# Mapping a nanobody interface on a DUF1311 domain-containing protein

The target was a DUF1311 domain-containing protein from Telluria group.

Target sequence: MMKKVFAALLLCASGSALAYSSCGWHSDLEGVPCLSQEYQRAQRELNDRYSSLTLRLDNRGREQLERSQQEWKKTRVERCTRREGNSIFVDLDCGISRTDTRTRFLKERLDECYRSGCINERLKERP

Starting nanobody, with both chains numbered sequentially as shown: EVQLVESGGGLVQPGGSLRLSCAASGVLYSVIMMGWFRQAPGKGREFVATHSNIGGIVRTNYADSVKGRFTISRDNAGNSVYLQMNSLRAEDTAVYYCLFIDAKAGRFIIITTYWGQGTQVTVSS

The two are predicted to dock like this:
Amino acid sequence: MMKKVFAALLLCASGSALAYSSCGWHSDLEGVPCLSQEYQRAQRELNDRYSSLTLRLDNRGREQLERSQQEWKKTRVERCTRREGNSIFVDLDCGISRTDTRTRFLKERLDECYRSGCINERLKERP
Amino acid sequence: EVQLVESGGGLVQPGGSLRLSCAASGVLYSVIMMGWFRQAPGKGREFVATHSNIGGIVRTNYADSVKGRFTISRDNAGNSVYLQMNSLRAEDTAVYYCLFIDAKAGRFIIITTYWGQGTQVTVSS
């Protein structure tokens, strides 16, 4: 009995080699922050708050948060990255500041969950 | 300013070997990736192999079509990258391009991609 799932997994593993050729900066700041310890700390703190908030949310709240988080990531790239010729300029101060602002927003939403209950409609905001 | 100079291409019979070299001149700051891509006539440029060092984490990756036959390496000084190509096949015939990705830290992180001019590899009986 053949399982086609194994062939698909092998193809996915083979495709991951091309992710390094982009270094993640083409459409995502995640790869570039590996060059800055301050950005790494800001990103870790954001990830921690996001995970904590996700654990408190119901399924609908998690879906809303994920959508707003993806749009916020896209906006961070658009606002903090510029391409000129064969170079990409990454404004780390911009990236760190926007990441810290987002972390405060998530902390505020998490505090609401603890005090009076999560409000899913507030998860749509993208500060 | 920065130029990449490839060498080592040529004509070889099936089953033969070639070693490609790529040397960078000019001012580089932190080369986070080196690699080889190839382009056959009428086709797009395709990935062959990469060597990366990002934040001290070293990785090498190969296209499935070359695994076990090609080996990417670099010298200790870090300004040259090599591709050892063994067990060559007709389908390996292409122009091979080297790539360096350099990162300059500062008020901005500036990530600059450099390509070589290409070296022809022809595998023909």

The complexes described here were modelled, and the binding outcomes were predicted from those models; neither was measured in the laboratory.

## The CDR3 strand and Arg59 of CDR2

Trial 1 made the edit Ile109 to Asp. Ile109 sits in the binder's CDR3, where its side chain lay against Val32, Leu35 and Leu92 of the target while its backbone paired with the target's Val90. Probably, Ile109 to Asp leaves the binder binding the target far less tightly, so the starting design remained the best design so far. The model gave no reliable placement for Asp109, and its contacts cannot be read. A likely reason is that a charged acid is poorly suited to a greasy patch of valine and leucine.

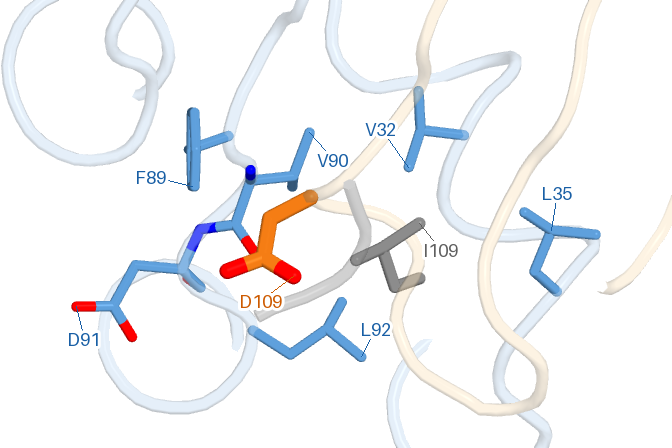
Close-up of Ile109 to Asp, with the old side chain in gray, the new one in orange and target residues including Val32, Leu35, Val90 and Leu92 in blue. Here and below, any dashes link polar atoms that lie close in one sampled model; the discussion ignores those that don't recur across predictions.

Trial 2 turned to the far end of the same loop with Thr112 to Gly. Thr112 rested on the target's Asn86 and hydrogen-bonded to its Ser87. In the presence of Thr112 to Gly, binding to the target appears diminished in the prediction, and the edit was dropped. Gly112 kept only marginal contact with Asn86 and Ser87, and three neighbouring contacts disappeared: Phe108 on Phe89, Ile111 on Val32, and a hydrogen bond from the backbone of Thr113 to Asn86. Glycine has no side chain with which to replace threonine's contacts, which probably accounts for at least part of the loss.

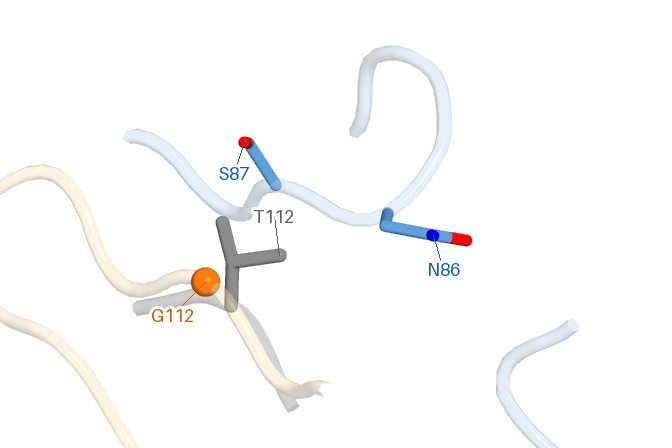
Close-up of Thr112 to Gly beside target residues Asn86 and Ser87.

Trial 3 moved to CDR2 with Arg59 to Trp. Arg59 lay against the target's Tyr20 and formed a hydrogen bond with it. The predicted outcome of Arg59 to Trp is no real change in binding to the target, and the best design so far was left as it was. The modelled pose shifted, and Trp59 settled against the target's Cys12 instead. One contact seems to have been exchanged for another, which would fit a position that tolerates different side chains.

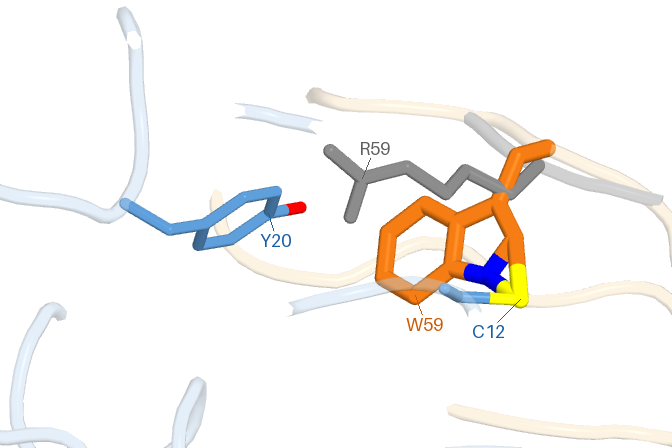
Close-up of Arg59 to Trp, with target residues Cys12 and Tyr20.

## The CDR2 tip and CDR1

Trial 4 made the edit Gly55 to Asn, at the tip of CDR2. Gly55 had no lasting contact with the target. Probably, Gly55 to Asn leaves the binder binding the target more tightly, by a plain margin in the prediction, and Asn55 was carried forward. Its side chain hydrogen-bonded to the backbone of the target's Cys34. The pose also shifted: Met33 now met Trp25, Ile54 met Cys23 and Arg59 hydrogen-bonded to Ser22, while Phe108 left Phe89 and Ile111 left Val32. The new polar side chain offers a simple explanation, although the rearrangement may have contributed.

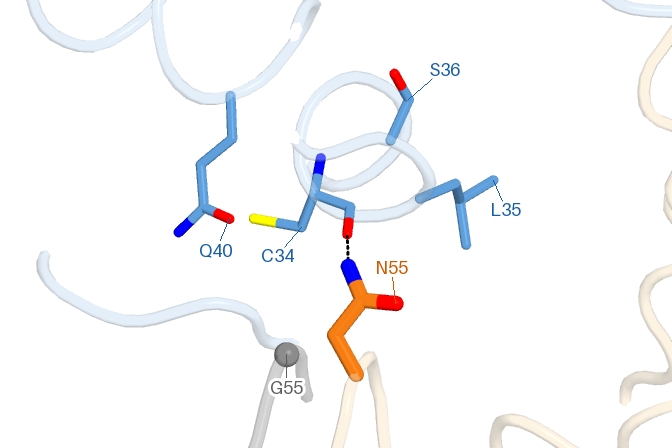
Close-up of Gly55 to Asn, with target residues Cys34, Leu35, Ser36 and Gln40.

Trial 5 tested CDR1 with Met33 to Leu, in the design carrying Asn55. Met33 lay against the target's Trp25. In the presence of Met33 to Leu, binding to the target appears diminished in the prediction, and methionine was retained. Leu33 found no stable partner on the target. Ile101 also left Trp25, and the hydrogen bond between Arg59 and Ser22 was lost; new contacts from Ile109 and Ile111 to Val32 evidently did not compensate. The weaker cover over Trp25 is the likeliest cause.

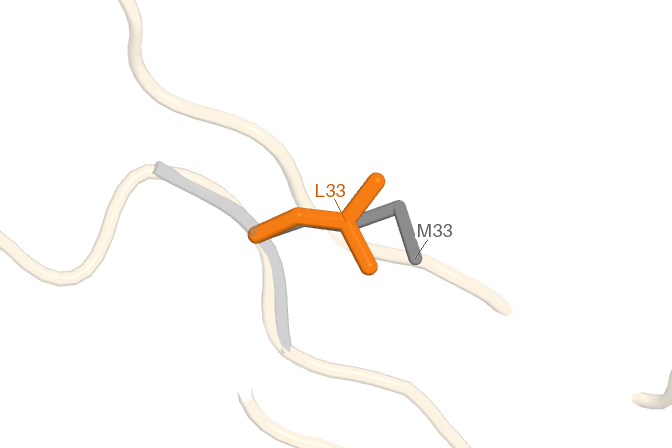
Close-up of Met33 to Leu, where no target residue is close enough to be drawn.

## The CDR3 arm

Trial 6 made the edit Phe108 to Thr. Phe108 lay along the target's Val90 and Asp91. The predicted outcome of Phe108 to Thr is a large gain in binding to the target, and Thr108 joined Asn55 in the best design so far. Thr108 rested on Phe89. Nearby, Arg107 formed a salt bridge with Glu38 and paired through its backbone with Leu92, while Asn55 gained a hydrogen bond to Gln40. Two contacts were lost, Arg59 with Ser22 and Ile109 with Leu92. A smaller, more polar residue may have let the loop settle where Arg107 could reach the acidic side chain.

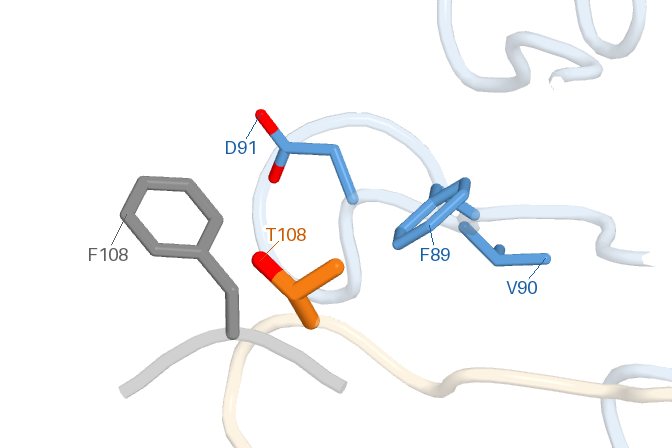
Close-up of Phe108 to Thr, with target residues Phe89, Val90 and Asp91.

Trial 7 introduced Ala103 to Asp, elsewhere in CDR3. Ala103 only grazed the target's Leu35. Probably, Ala103 to Asp leaves the binder binding the target far less tightly, and alanine was kept. Asp103 still only grazed Leu35, but the pose shifted: Ile32 came away from Trp25 and Asn55 lost its hydrogen bond to Gln40, although Ile109 regained Leu92. Placing a negative charge beside a leucine is unfavourable, though so slight a contact may not explain the whole drop.

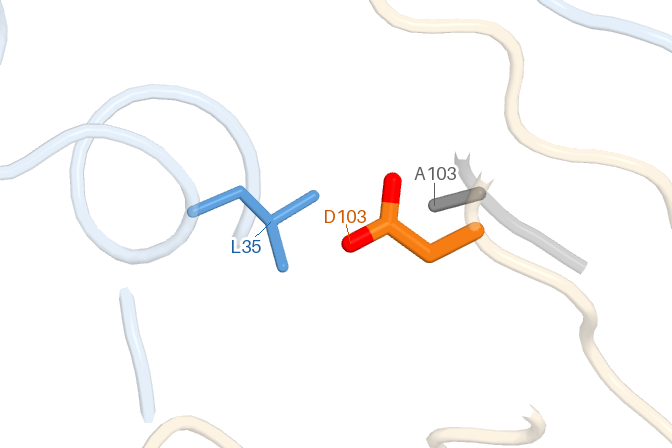
Close-up of Ala103 to Asp, with target residue Leu35.

Trial 8 returned to position 108 with Thr108 to Arg. Thr108 rested on the target's Phe89. In the presence of Thr108 to Arg, binding to the target appears strongly diminished in the prediction, so threonine stayed. Arg108 came close to the target's Arg82, which carries the same charge. Ile32 lost both Trp25 and Leu35, and Ile54 lost Cys23, despite new contacts from Asn55 and Ile109. Repulsion between the two arginines is the plainest explanation.

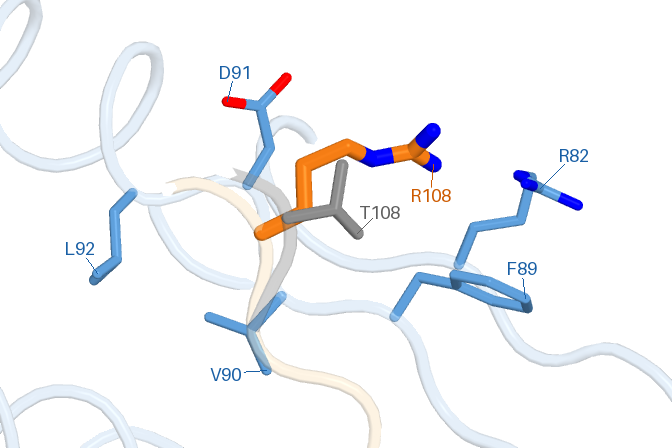
Close-up of Thr108 to Arg, with target residues including Arg82, Phe89, Val90 and Leu92.

## Arg59 and the middle of CDR3

Trial 9 made the edit Arg59 to Pro in CDR2. In the best design so far, Arg59 made only a slight contact with the target's Ser21. The predicted outcome of Arg59 to Pro is a large loss of binding to the target, and the edit was not kept. Pro59 had no stable contact, and losses appeared elsewhere: Ile32 on Leu35, Asn55 with Gln40 and Ile101 on Trp25. Because Arg59 itself touched so little, the damage may come from proline's rigidity disturbing the loop.

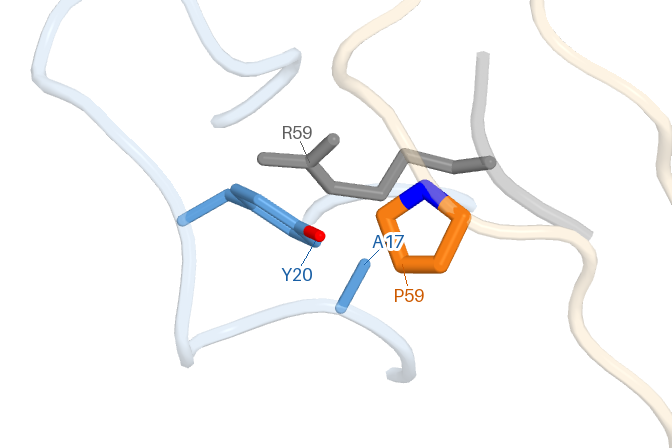
Close-up of Arg59 to Pro, with target residues Ala17 and Tyr20.

Trial 10 made the edit Ile109 to Arg. Ile109 now lay against the target's Leu35 and kept its backbone pairing with Val90. Probably, Ile109 to Arg leaves the binder binding the target far less tightly, and isoleucine was retained. The modelled pose was a different one, in which Arg109 formed salt bridges with Glu38 and Asp93, lay against Leu92 and paired with that residue's backbone instead of Val90's. These gains evidently did not pay for the loss of an oily side chain against Leu35 and the altered pose.

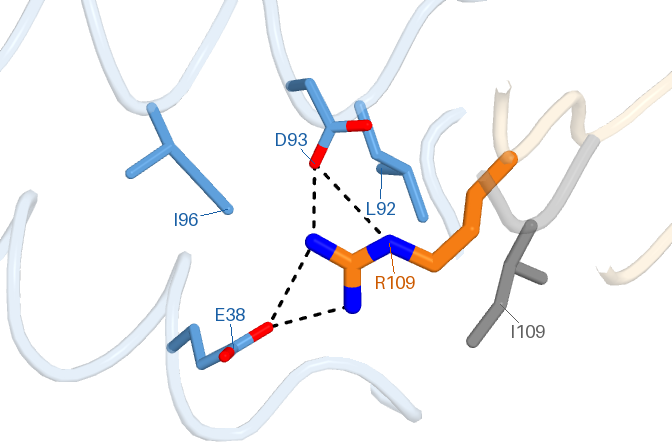
Close-up of Ile109 to Arg, with target residues Glu38, Leu92, Asp93 and Ile96.

Trial 11 made the edit Gly106 to Phe. Gly106 came only marginally near the target's Leu92. In the presence of Gly106 to Phe, binding to the target appears strongly diminished in the prediction, and glycine was kept. Phe106 touched Leu92 no better. Arg107 lost its salt bridge with Glu38 and its contact with Leu92, and Asn55 lost Gln40. The bulk of phenylalanine probably displaced the loop where glycine had fitted.

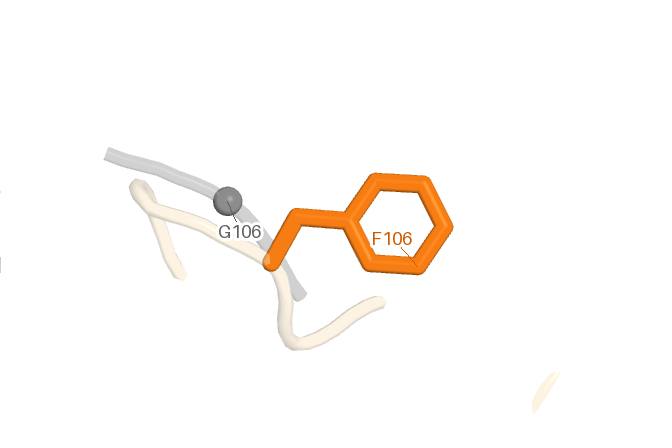
Close-up of Gly106 to Phe, where no target residue is close enough to be drawn.

Trial 12 made the edit Ile109 to Leu, again replacing the residue that lay against the target's Leu35 and paired with Val90. The predicted outcome of Ile109 to Leu is a loss of binding to the target, plain rather than large, and the best design so far was unchanged. Leu109 kept both contacts and added Leu92, yet Arg107 lost its salt bridges with Glu38 and Asp93. Leucine is just as oily but differently shaped, which may have been enough to disturb its neighbour.

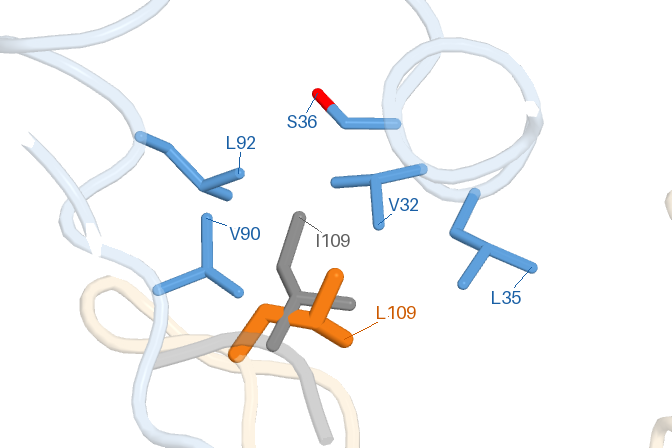
Close-up of Ile109 to Leu, with target residues including Val32, Leu35, Val90 and Leu92.

## CDR1, Arg59 and the CDR3 strand

Trial 13 made the edit Ile32 to Phe in CDR1. Ile32 lay against the target's Trp25 and Leu35. Probably, Ile32 to Phe leaves the binder binding the target far less tightly, and isoleucine was kept. Phe32 held no stable contact, Ile111 left Trp25 and Arg107 left Leu92; a new contact between Trp115 and the target's Val5 did not make up for this. The larger ring was probably too big for the space isoleucine had filled.

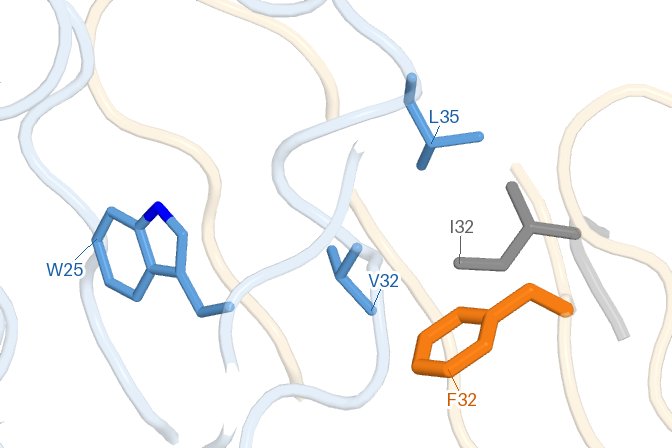
Close-up of Ile32 to Phe, with target residues Trp25, Val32 and Leu35.

Trial 14 made the edit Arg59 to Lys, at the position only lightly in contact with the target's Ser21. In the presence of Arg59 to Lys, binding to the target appears unaffected in the prediction, and arginine stayed. The lysine side chain hydrogen-bonded to the backbone of Ser21. The swap preserves the positive charge, and the added bond seems to have been worth little.

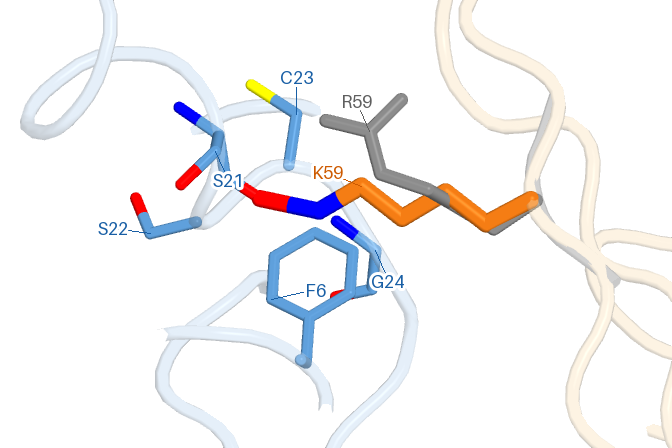
Close-up of Arg59 to Lys, with target residues including Ser21, Ser22 and Cys23.

Trial 15 made the edit Ile110 to Asp. Ile110 lay against the target's Phe89. The predicted outcome of Ile110 to Asp is a large loss of binding to the target, and the edit was rejected. Asp110 had no stable contact, while Ile32 lost Trp25 and Leu35 and Ile54 lost Cys23. A charged side chain is a poor partner for an aromatic ring that had been covered by isoleucine.

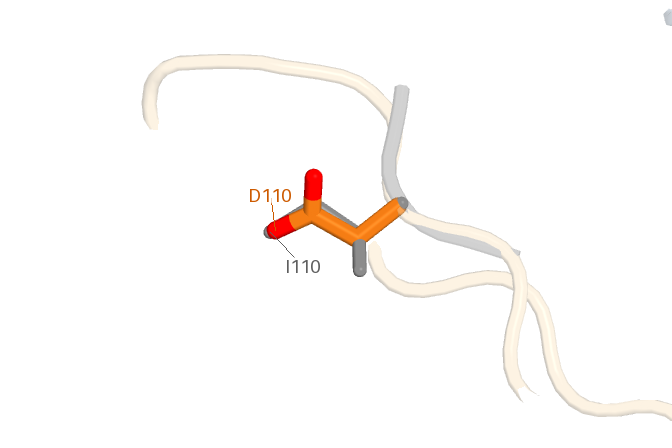
Close-up of Ile110 to Asp, where no target residue is close enough to be drawn.

Trial 16 made the edit Ile111 to Phe. Ile111 lay against the target's Trp25 and Leu35, with its backbone paired to Ile88. Probably, Ile111 to Phe leaves the binder binding the target far less tightly, and isoleucine remained. Phe111 kept the backbone pairing and touched Val32, Leu35 and Val90, but gave up Trp25. Ile32 lost Leu35, and Asn55 lost Gln40. The extra size probably forced neighbours aside.

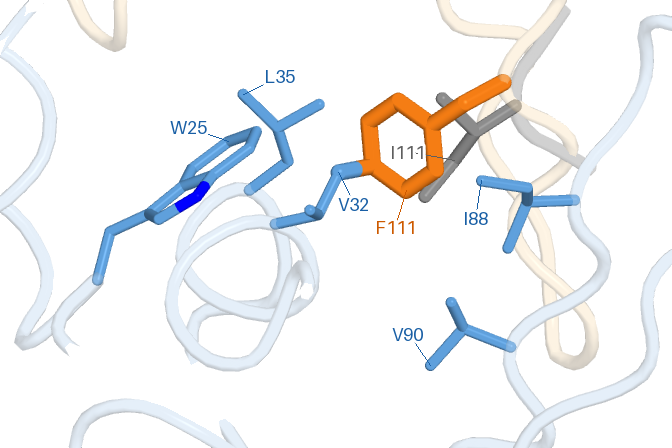
Close-up of Ile111 to Phe, with target residues including Trp25, Leu35, Ile88 and Val90.

Trial 17 made the edit Gly106 to Ile, where glycine just reached the target's Leu92. In the presence of Gly106 to Ile, binding to the target appears strongly diminished in the prediction, and glycine was kept. The model did not place Ile106 reliably, so the contacts explain nothing here; added bulk is again a plausible cause.

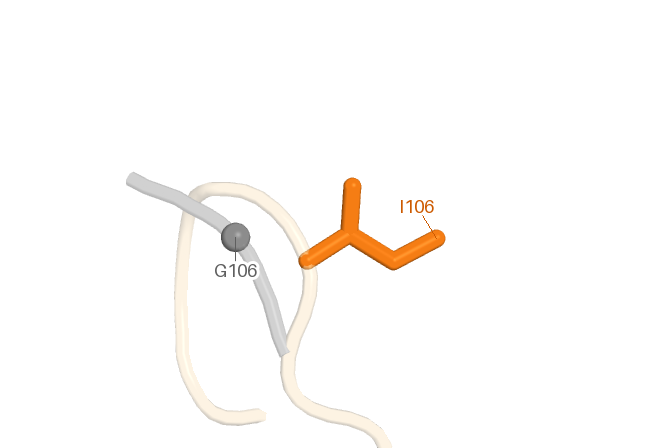
Close-up of Gly106 to Ile, where no target residue is close enough to be drawn.

The best design overall was therefore the one from trial 6, carrying Gly55 to Asn and Phe108 to Thr. It is predicted to bind far more tightly than the starting design.

Final nanobody sequence: EVQLVESGGGLVQPGGSLRLSCAASGVLYSVIMMGWFRQAPGKGREFVATHSNINGIVRTNYADSVKGRFTISRDNAGNSVYLQMNSLRAEDTAVYYCLFIDAKAGRTIIITTYWGQGTQVTVSS

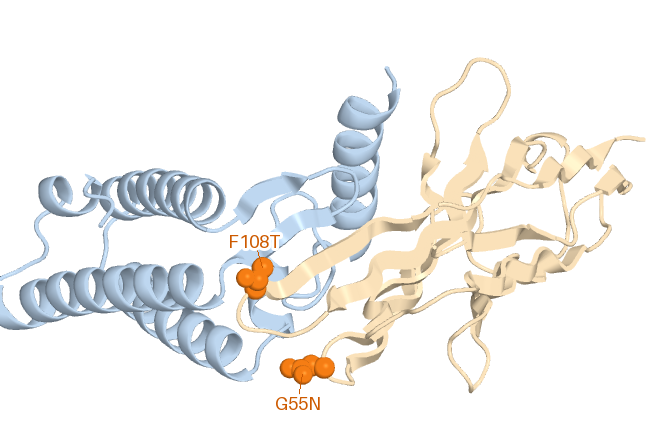
The whole final complex, with the target in pale blue, the binder in pale orange and the side chains that differ from the start as orange spheres.

## What this target wants from a binder

The predictions favor an oily CDR3 strand against the target's Trp25, Leu35 and Phe89. Isoleucine served best at 109, 110 and 111 among the residues tried. Charge at 109 or 110 was costly, and even the oily replacements, leucine at 109 and phenylalanine at 111, were predicted to weaken binding. In CDR1, Ile32 and Met33 were both preferred to their oily substitutes, so shape appears to matter as well as greasiness.

Polar side chains are favored at particular points: asparagine at 55, facing the backbone of Cys34, and threonine at 112, beside Asn86 and Ser87. At 108, threonine was far better than phenylalanine, while arginine, close to the target's Arg82, was far worse. Arg107 appears useful opposite Glu38 and Asp93, though it was never edited itself.

Position 106 favors glycine over bulky residues, and 103 favors alanine over aspartate. Position 59 is forgiving: tryptophan, in the starting design, and lysine, in the later one, changed little, but proline is best avoided.